The starting design is a 124-residue nanobody that sits against a helix and the neighbouring loops of its target, a carrier domain-containing protein from Actinomycetes. All structures and binding effects here come from computation, not experiment.

Target: MGMSITDRIILVLTELNVPTATVAPDTTFEAMEIDSLLLEELALRLQKSFGIAIEPGELVPEQTVAEAAAVLAAKGVTVA

Starting nanobody: EVQLVESGGGLVQPGGSLRLSCAASGFTFDPLAIIGWVRRAPGKGEELVARLIPINGFTSYADSVKGRFTISADISKNTAYLQMNSLRVEDTAVYYCARRNVLRPSRQLDFDYWGQGTLVTVSS

This is the structural model for those sequences.
Amino acid sequence: MGMSITDRIILVLTELNVPTATVAPDTTFEAMEIDSLLLEELALRLQKSFGIAIEPGELVPEQTVAEAAAVLAAKGVTVA
Amino acid sequence: EVQLVESGGGLVQPGGSLRLSCAASGFTFDPLAIIGWVRRAPGKGEELVARLIPINGFTSYADSVKGRFTISADISKNTAYLQMNSLRVEDTAVYYCARRNVLRPSRQLDFDYWGQGTLVTVSS
């Protein structure tokens, strides 16, 4: 699978019923109108999907999808 | 002590090019950096013109500079660059480089380290 971390994040957002047709790596979560509850759910899904811990405050509405992907990469997430 | 030092500013005619450099000292290269170039034109607020996230290679640009400016970094030299092509009078500003750690997410203009700035003047 050649899917990037950014693509995996967008896939999870689609699974959470967030409209993603216009989402790009530089789109912020707040531009997607994601509230704090949905962002927490995204974090939980990403922790399970990648087997990592995401600490409070590491995902915030002001960051972009690409920034969130960078947080995951910093925690050792790789994609093959 | 961590320092960011910009260079490469100066006077250039419209349509010209400049390359700004931002050398970091006082620490080794931080692969977890978010690198930004921010400008402040006379009488204007701050504008984030370019960002680079080296760990995943993503870049973003303000609409006002897309297609004309390119951000890059040379890890071995601990230096970031802003290539500015097709310069316009409206690009006249003091340009600052800035850095933040990716694990401290925040607003797009919120950086931990800032350079002193380098003046770019675009004039006939």

Numbering runs sequentially along each chain, with no antibody scheme. The binder surrounds target E67: R51 and R100 form salt bridges with it, Q108 hydrogen-bonds to it, and I34 and I53 lie against it. Binder L32, I55, V102 and L103 cover the helix face made by target A70, V71, A73 and A74, while binder F58, P105 and R107 reach the loops.

## Step 1: N56L, F58Y, N101S

Binder N56 hydrogen-bonds to the backbone of target A66, F58 rests on target T6, P25 and A66, and N101 has no lasting contact. The variant outperforms the start in silico and becomes the incumbent, the design that subsequent replacements build on.

L56 now covers target A69 and A70. Y58 keeps target P25 and A66 and hydrogen-bonds to D26, which binder R51 and S60 also engage. Binder L103 leaves the helix, and Q108 loses a bond to the backbone of target E62. Leucine plausibly suits the alanine methyls and tyrosine's hydroxyl the carboxylate, but their contributions cannot be separated.

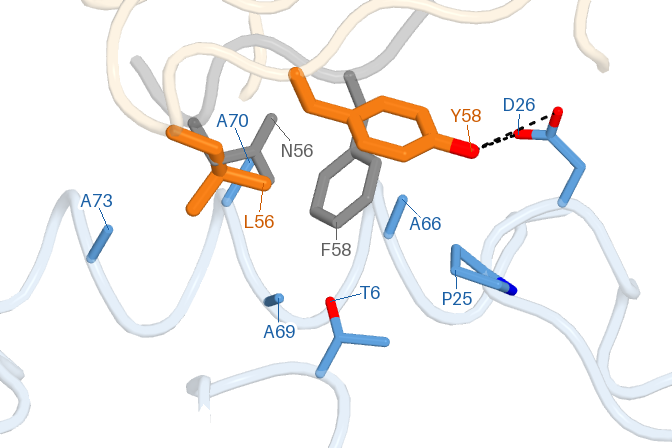
F58Y and N56L near target P25, D26, A66, A69 and A70, with old side chains gray, new ones orange and target residues blue. Each close-up shows one of several predicted models, with close polar atoms joined by dashes; the discussion ignores those that don't recur across predictions.

## Step 2: I53S, I55Y, Q108Y

In the incumbent, I53 touches target A66, I55 spans target A70, A73 and A74, and Q108 meets target T64. Predicted binding is much weaker, and the incumbent stays. No reliable pose emerges, so explanations are tentative: serine removes nonpolar surface, and tyrosine may be too large against the helix.

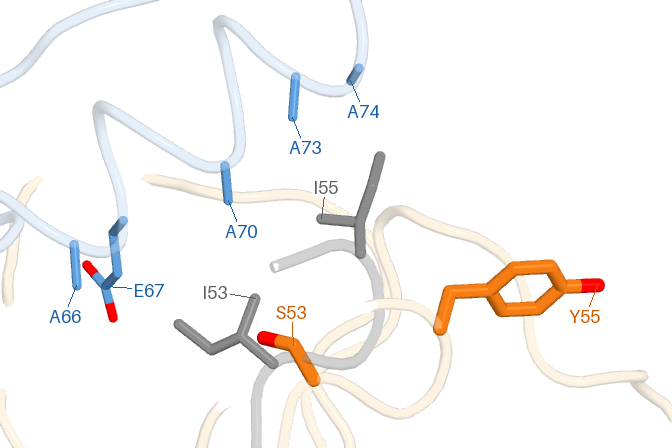
I55Y and I53S, laid onto the earlier design's pose beside target A66, E67, A70, A73 and A74.

## Step 3: I55Q, L56F

Binder I55 and L56 together cover target A69, A70, A73 and A74. Replacing both is predicted to be very harmful, and neither change is kept. The binder cannot be placed with confidence. Alanine methyls offer glutamine no hydrogen-bonding partner, and a rigid ring may fit less well than leucine.

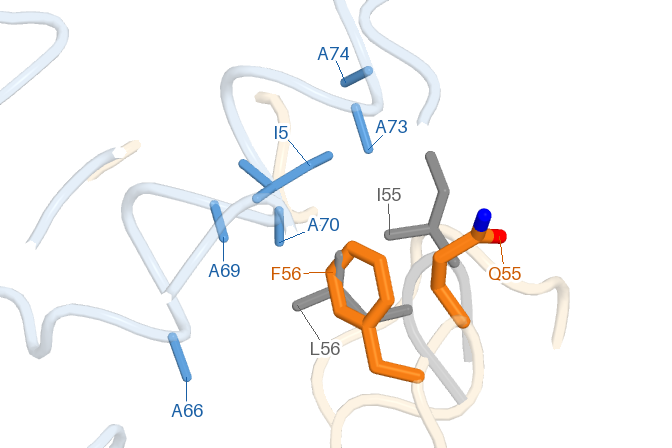
L56F and I55Q beside target A69, A70, A73 and A74.

## Step 4: L32V, A33S, P54V, Q108P

Binder L32 contacts target A74 and Q108 contacts target T64, while A33 and P54 have no steady partner. Predicted binding is stronger, and all four replacements join the incumbent.

V32 only grazes target A74, and P108 brushes target T28, E62 and T64. Binder S106 gains a backbone hydrogen bond to target E67. Proline may help shape CDR3 for binding, though any of the four could contribute.

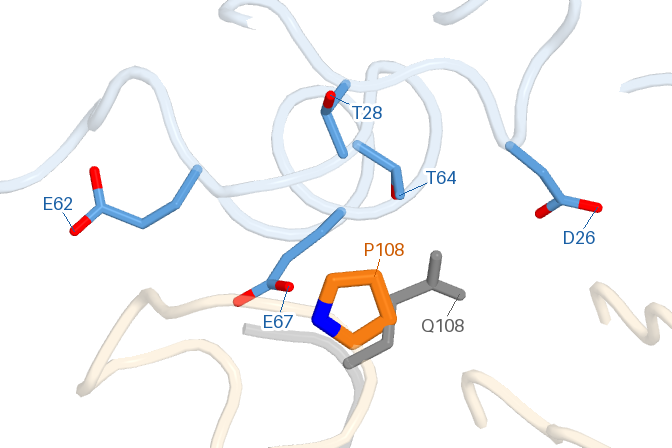
Q108P near target T28, E62, T64 and E67.

## Step 5: V32I, I55L, R100Q

Binder V32 skims target A74, I55 lies on the target's alanine patch, and R100 pairs with target E67. This variant underperforms badly in silico and is dropped, with no dependable pose to inspect. Losing a salt bridge is a natural suspect, although leucine's different branching at 55 could also matter.

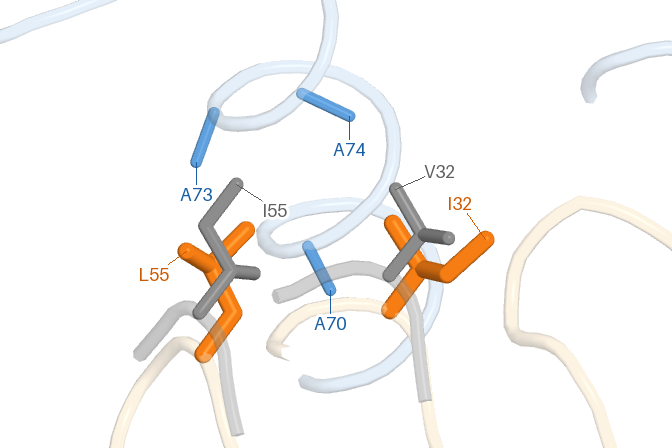
I55L and V32I beside target A70, A73 and A74.

## Step 6: V32L, S33A, L56N

These replacements restore starting residues where binder V32 grazes target A74, S33 has no regular contact, and L56 covers target A69 and A70. Predicted binding is far weaker, so the incumbent stands.

The pose is uncertain. Losing leucine's nonpolar contact may be responsible, but the starting design docks with all three restored residues, so their effect probably depends on the surrounding sequence.

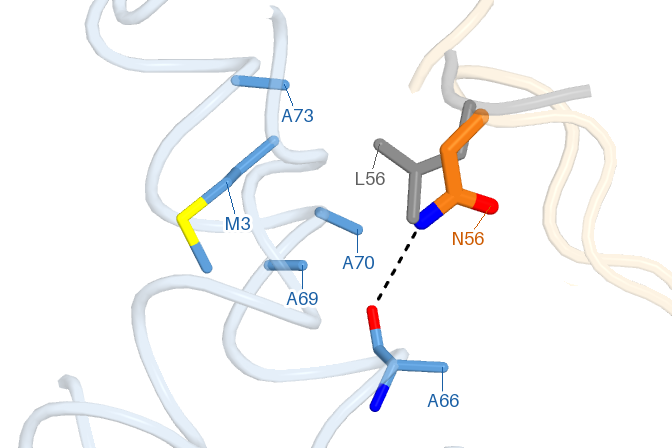
L56N near target A66, A69, A70 and A73.

## Step 7: R51Q, L56Q, R100L, V102S

Binder R51 forms salt bridges with target D26 and E67 and hydrogen-bonds to T64. R100 also pairs with target E67, and both L56 and V102 touch target A70. The set is predicted to be highly harmful and is discarded. No convincing complex forms, plausibly because E67 loses both positive partners while polar groups arrive at the alanine patch.

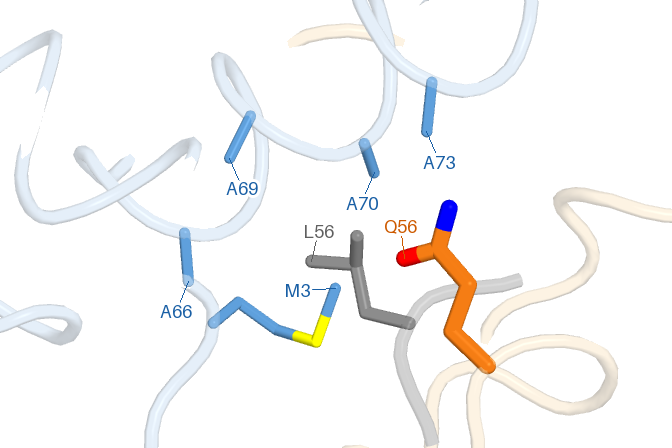
L56Q, superimposed on the earlier design's pose near target A66, A69 and A70.

## Step 8: T28S, V32L, S106G

The binder's own T28 makes no steady contact, V32 skims target A74, and S106 has its backbone bond to target E67. The variant underperforms the incumbent in silico and is not kept.

L32 regains fuller contact with target A74, but G106 only brushes target E62 and E67. Despite some new packing elsewhere, binder R51 loses target T64 and P105 loses target E58. Glycine's flexibility may let CDR3 shift unfavourably.

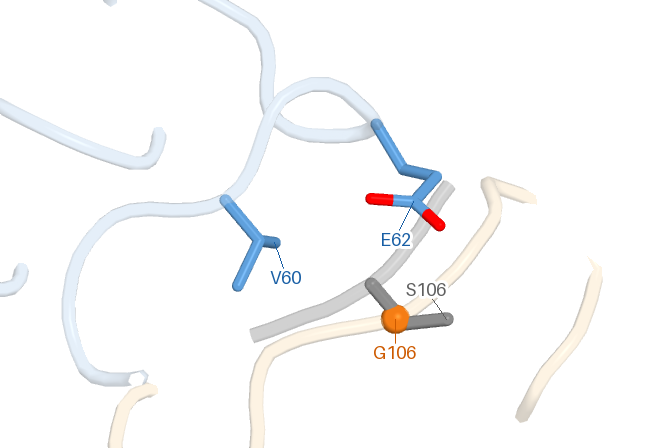
S106G near target V60 and E62.

## Step 9: Y58M, V102R, P105L

Binder Y58 sits on target P25, D26 and A66, V102 on target A70, and P105 on target E58 and V60. Predicted binding becomes much weaker, leaving the incumbent in place. Without a trustworthy pose, several causes remain possible: methionine cannot reproduce the hydroxyl's bond to D26, arginine brings bulk and charge to an alanine, and leucine removes proline's backbone constraint.

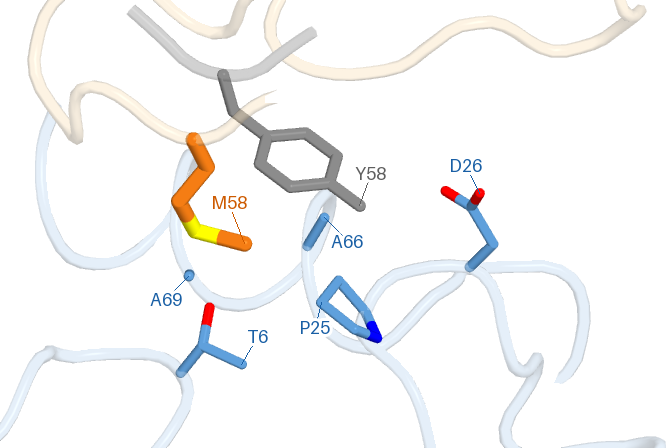
Y58M beside target P25, D26 and A66.

## Step 10: Y58F, S106G

Binder Y58 hydrogen-bonds to target D26, and S106 makes a backbone bond to target E67. The pair of replacements is predicted to be harmful and is set aside.

F58 keeps target P25 and A66 but loses D26, and G106 merely grazes target E62. The contacts from R51 to target T64 and P105 to target E58 vanish as in step 8, hinting at a shared glycine effect. The hydroxyl's own value is therefore not isolated.

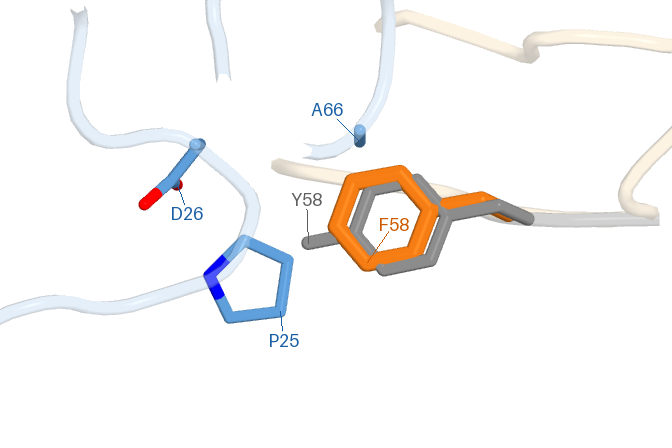
Y58F against target P25, D26 and A66.

## Step 11: I53V, Y58N

Binder I53 and Y58 both touch target A66, with Y58 also reaching target P25 and D26. In silico the variant underperforms by a wide margin and is dropped. Its placement is unresolved, but shortening both side chains probably leaves A66 and the adjacent loop poorly covered.

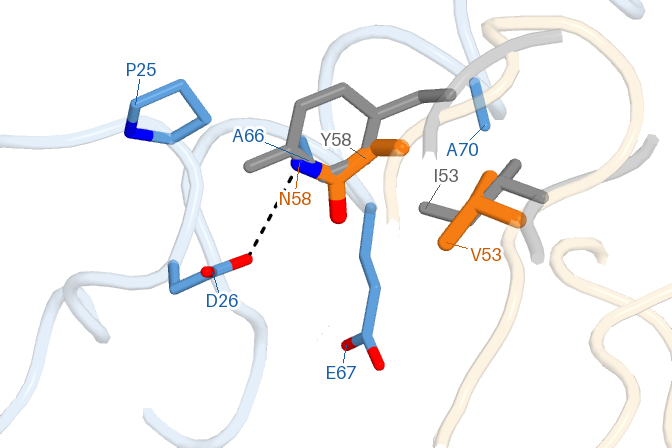
Y58N and I53V near target P25, D26, A66 and E67.

## Step 12: F29L, P31G, V32P, S106G

Binder F29 and P31 have no lasting target contact, V32 grazes target A74, and S106 bonds to target E67. Predicted binding is weaker, and the incumbent remains.

The CDR1 contacts hardly change, while G106 loses the E67 bond. Again R51 releases target T64 and P105 releases target E58. That pattern in three different combinations points toward S106G, though it is never tested alone.

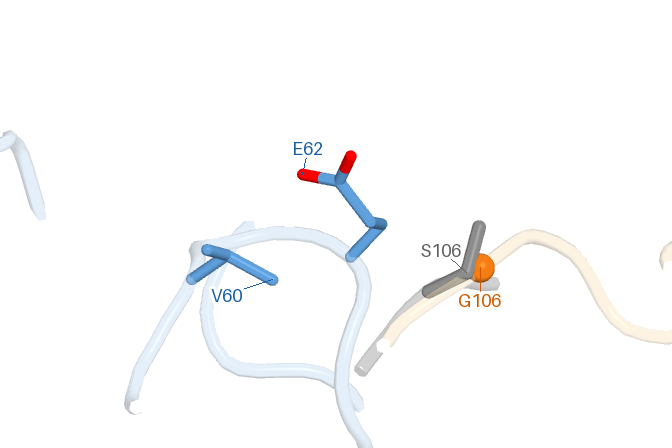
S106G shown with target V60 and E62.

## Step 13: L56F, Y58W, P105N

Binder L56 covers target A69 and A70, Y58 bonds to target D26, and P105 rests on target E58 and V60. These replacements are predicted to be severely harmful and are not carried forward. No clear pose results. Two larger aromatics may crowd the CDR2 interface, and asparagine may loosen CDR3.

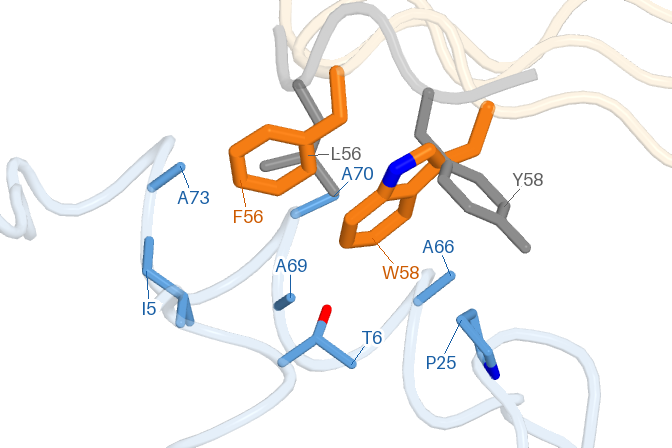
L56F and Y58W near target P25, A66, A69 and A70.

## Step 14: L56N, S106Y, R107F

Binder L56 lies on the target's alanines, S106 bonds to target E67, and R107 touches target E62 while forming a salt bridge with target E30. Predicted binding is far weaker, so the incumbent is retained. The complex is not reliably modelled. L56N recurs from step 6, but the lost charge or two new rings in CDR3 could equally contribute.

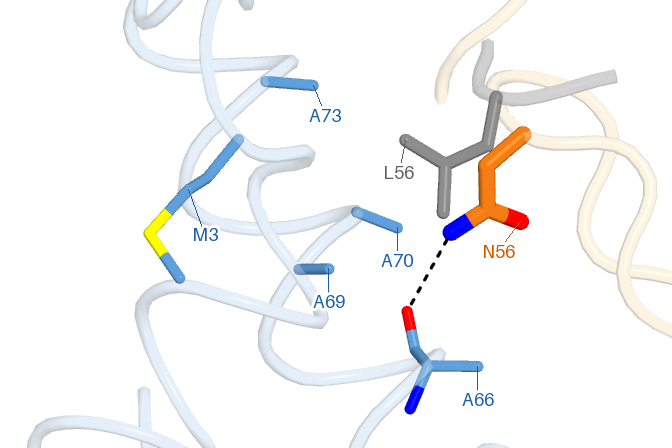
L56N beside target A66, A69, A70 and A73.

## Step 15: R51F, Y58H, R100Q, P105A

Binder R51 and R100 pair with target E67, R51 and Y58 engage target D26, and P105 meets target E58 and V60. The variant underperforms heavily in silico and is discarded. It has no credible pose, and as in step 7, removing both arginines from an acidic site is a likely contributor.

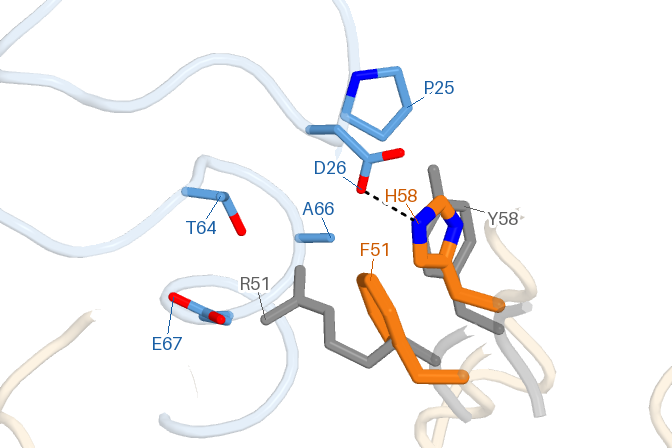
Y58H and R51F near target P25, D26, T64, A66 and E67.

## Step 16: L52I, L109D

Neither binder L52 nor L109 touches the target consistently. The replacements are predicted to be helpful, and both enter the incumbent.

The new residues make no steady contact either. Their neighbours adjust, with I53 settling against target E67 and P108 against target T64, while S106 loses its bond to target E67 and R107 its salt bridge to target E30. These contacts do not clearly explain the gain, which may come indirectly from loop shape.

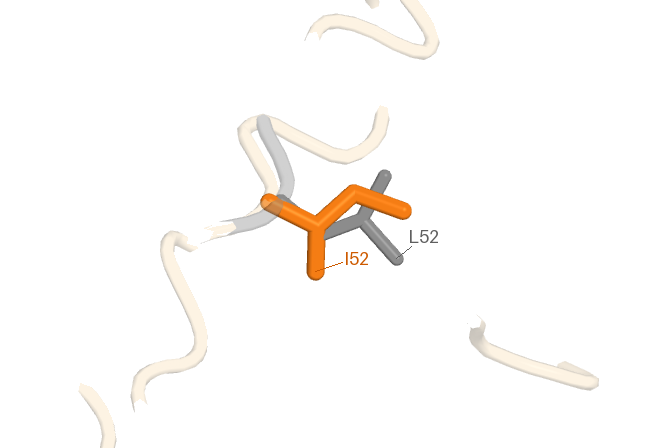
L52I, with no target residue close enough to be drawn.

## The final design

The step 16 design is the best overall, with much stronger predicted binding than the start and a confidently modelled interface. It carries L32V, A33S, L52I, P54V, N56L, F58Y, N101S, Q108P and L109D.

Final sequence: EVQLVESGGGLVQPGGSLRLSCAASGFTFDPVSIIGWVRRAPGKGEELVARIIVILGYTSYADSVKGRFTISADISKNTAYLQMNSLRVEDTAVYYCARRSVLRPSRPDDFDYWGQGTLVTVSS

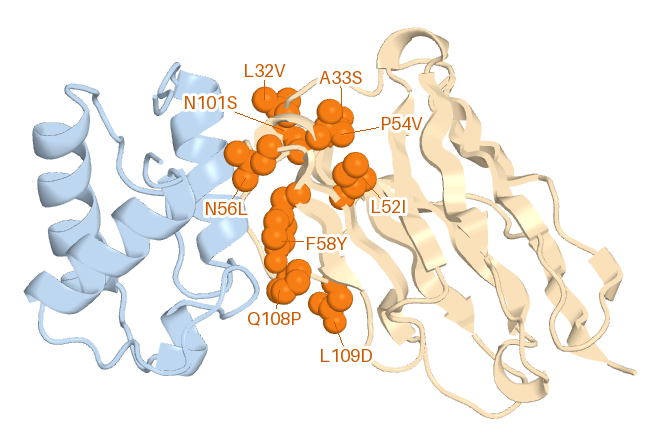
The whole final complex, with the target pale blue, the binder pale orange and side chains that differ from the start as orange spheres.

## What this target wants

Every step combines replacements, so individual preferences are inferences. The predictions favor positive charge at target E67, supplied by binder R51 and R100 and flanked by I34 and I53. On the target's alanine-rich helix they favor medium-sized aliphatic side chains, namely binder I55, L56 and V102. At binder position 58 they favor tyrosine, which both covers target P25 and A66 and hydrogen-bonds to D26.

In the binder's CDR3, the favored arrangement has P105 on target E58 and V60, R107 on target E62, and P108 on target T28 and T64. Serine fares better than glycine at 106, perhaps by restraining the loop, since the final design does without its E67 bond.

The predictions argue against combinations that remove the arginines at E67, put polar or bulky aromatic residues on the alanine patch, replace Y58, or make CDR3 more flexible.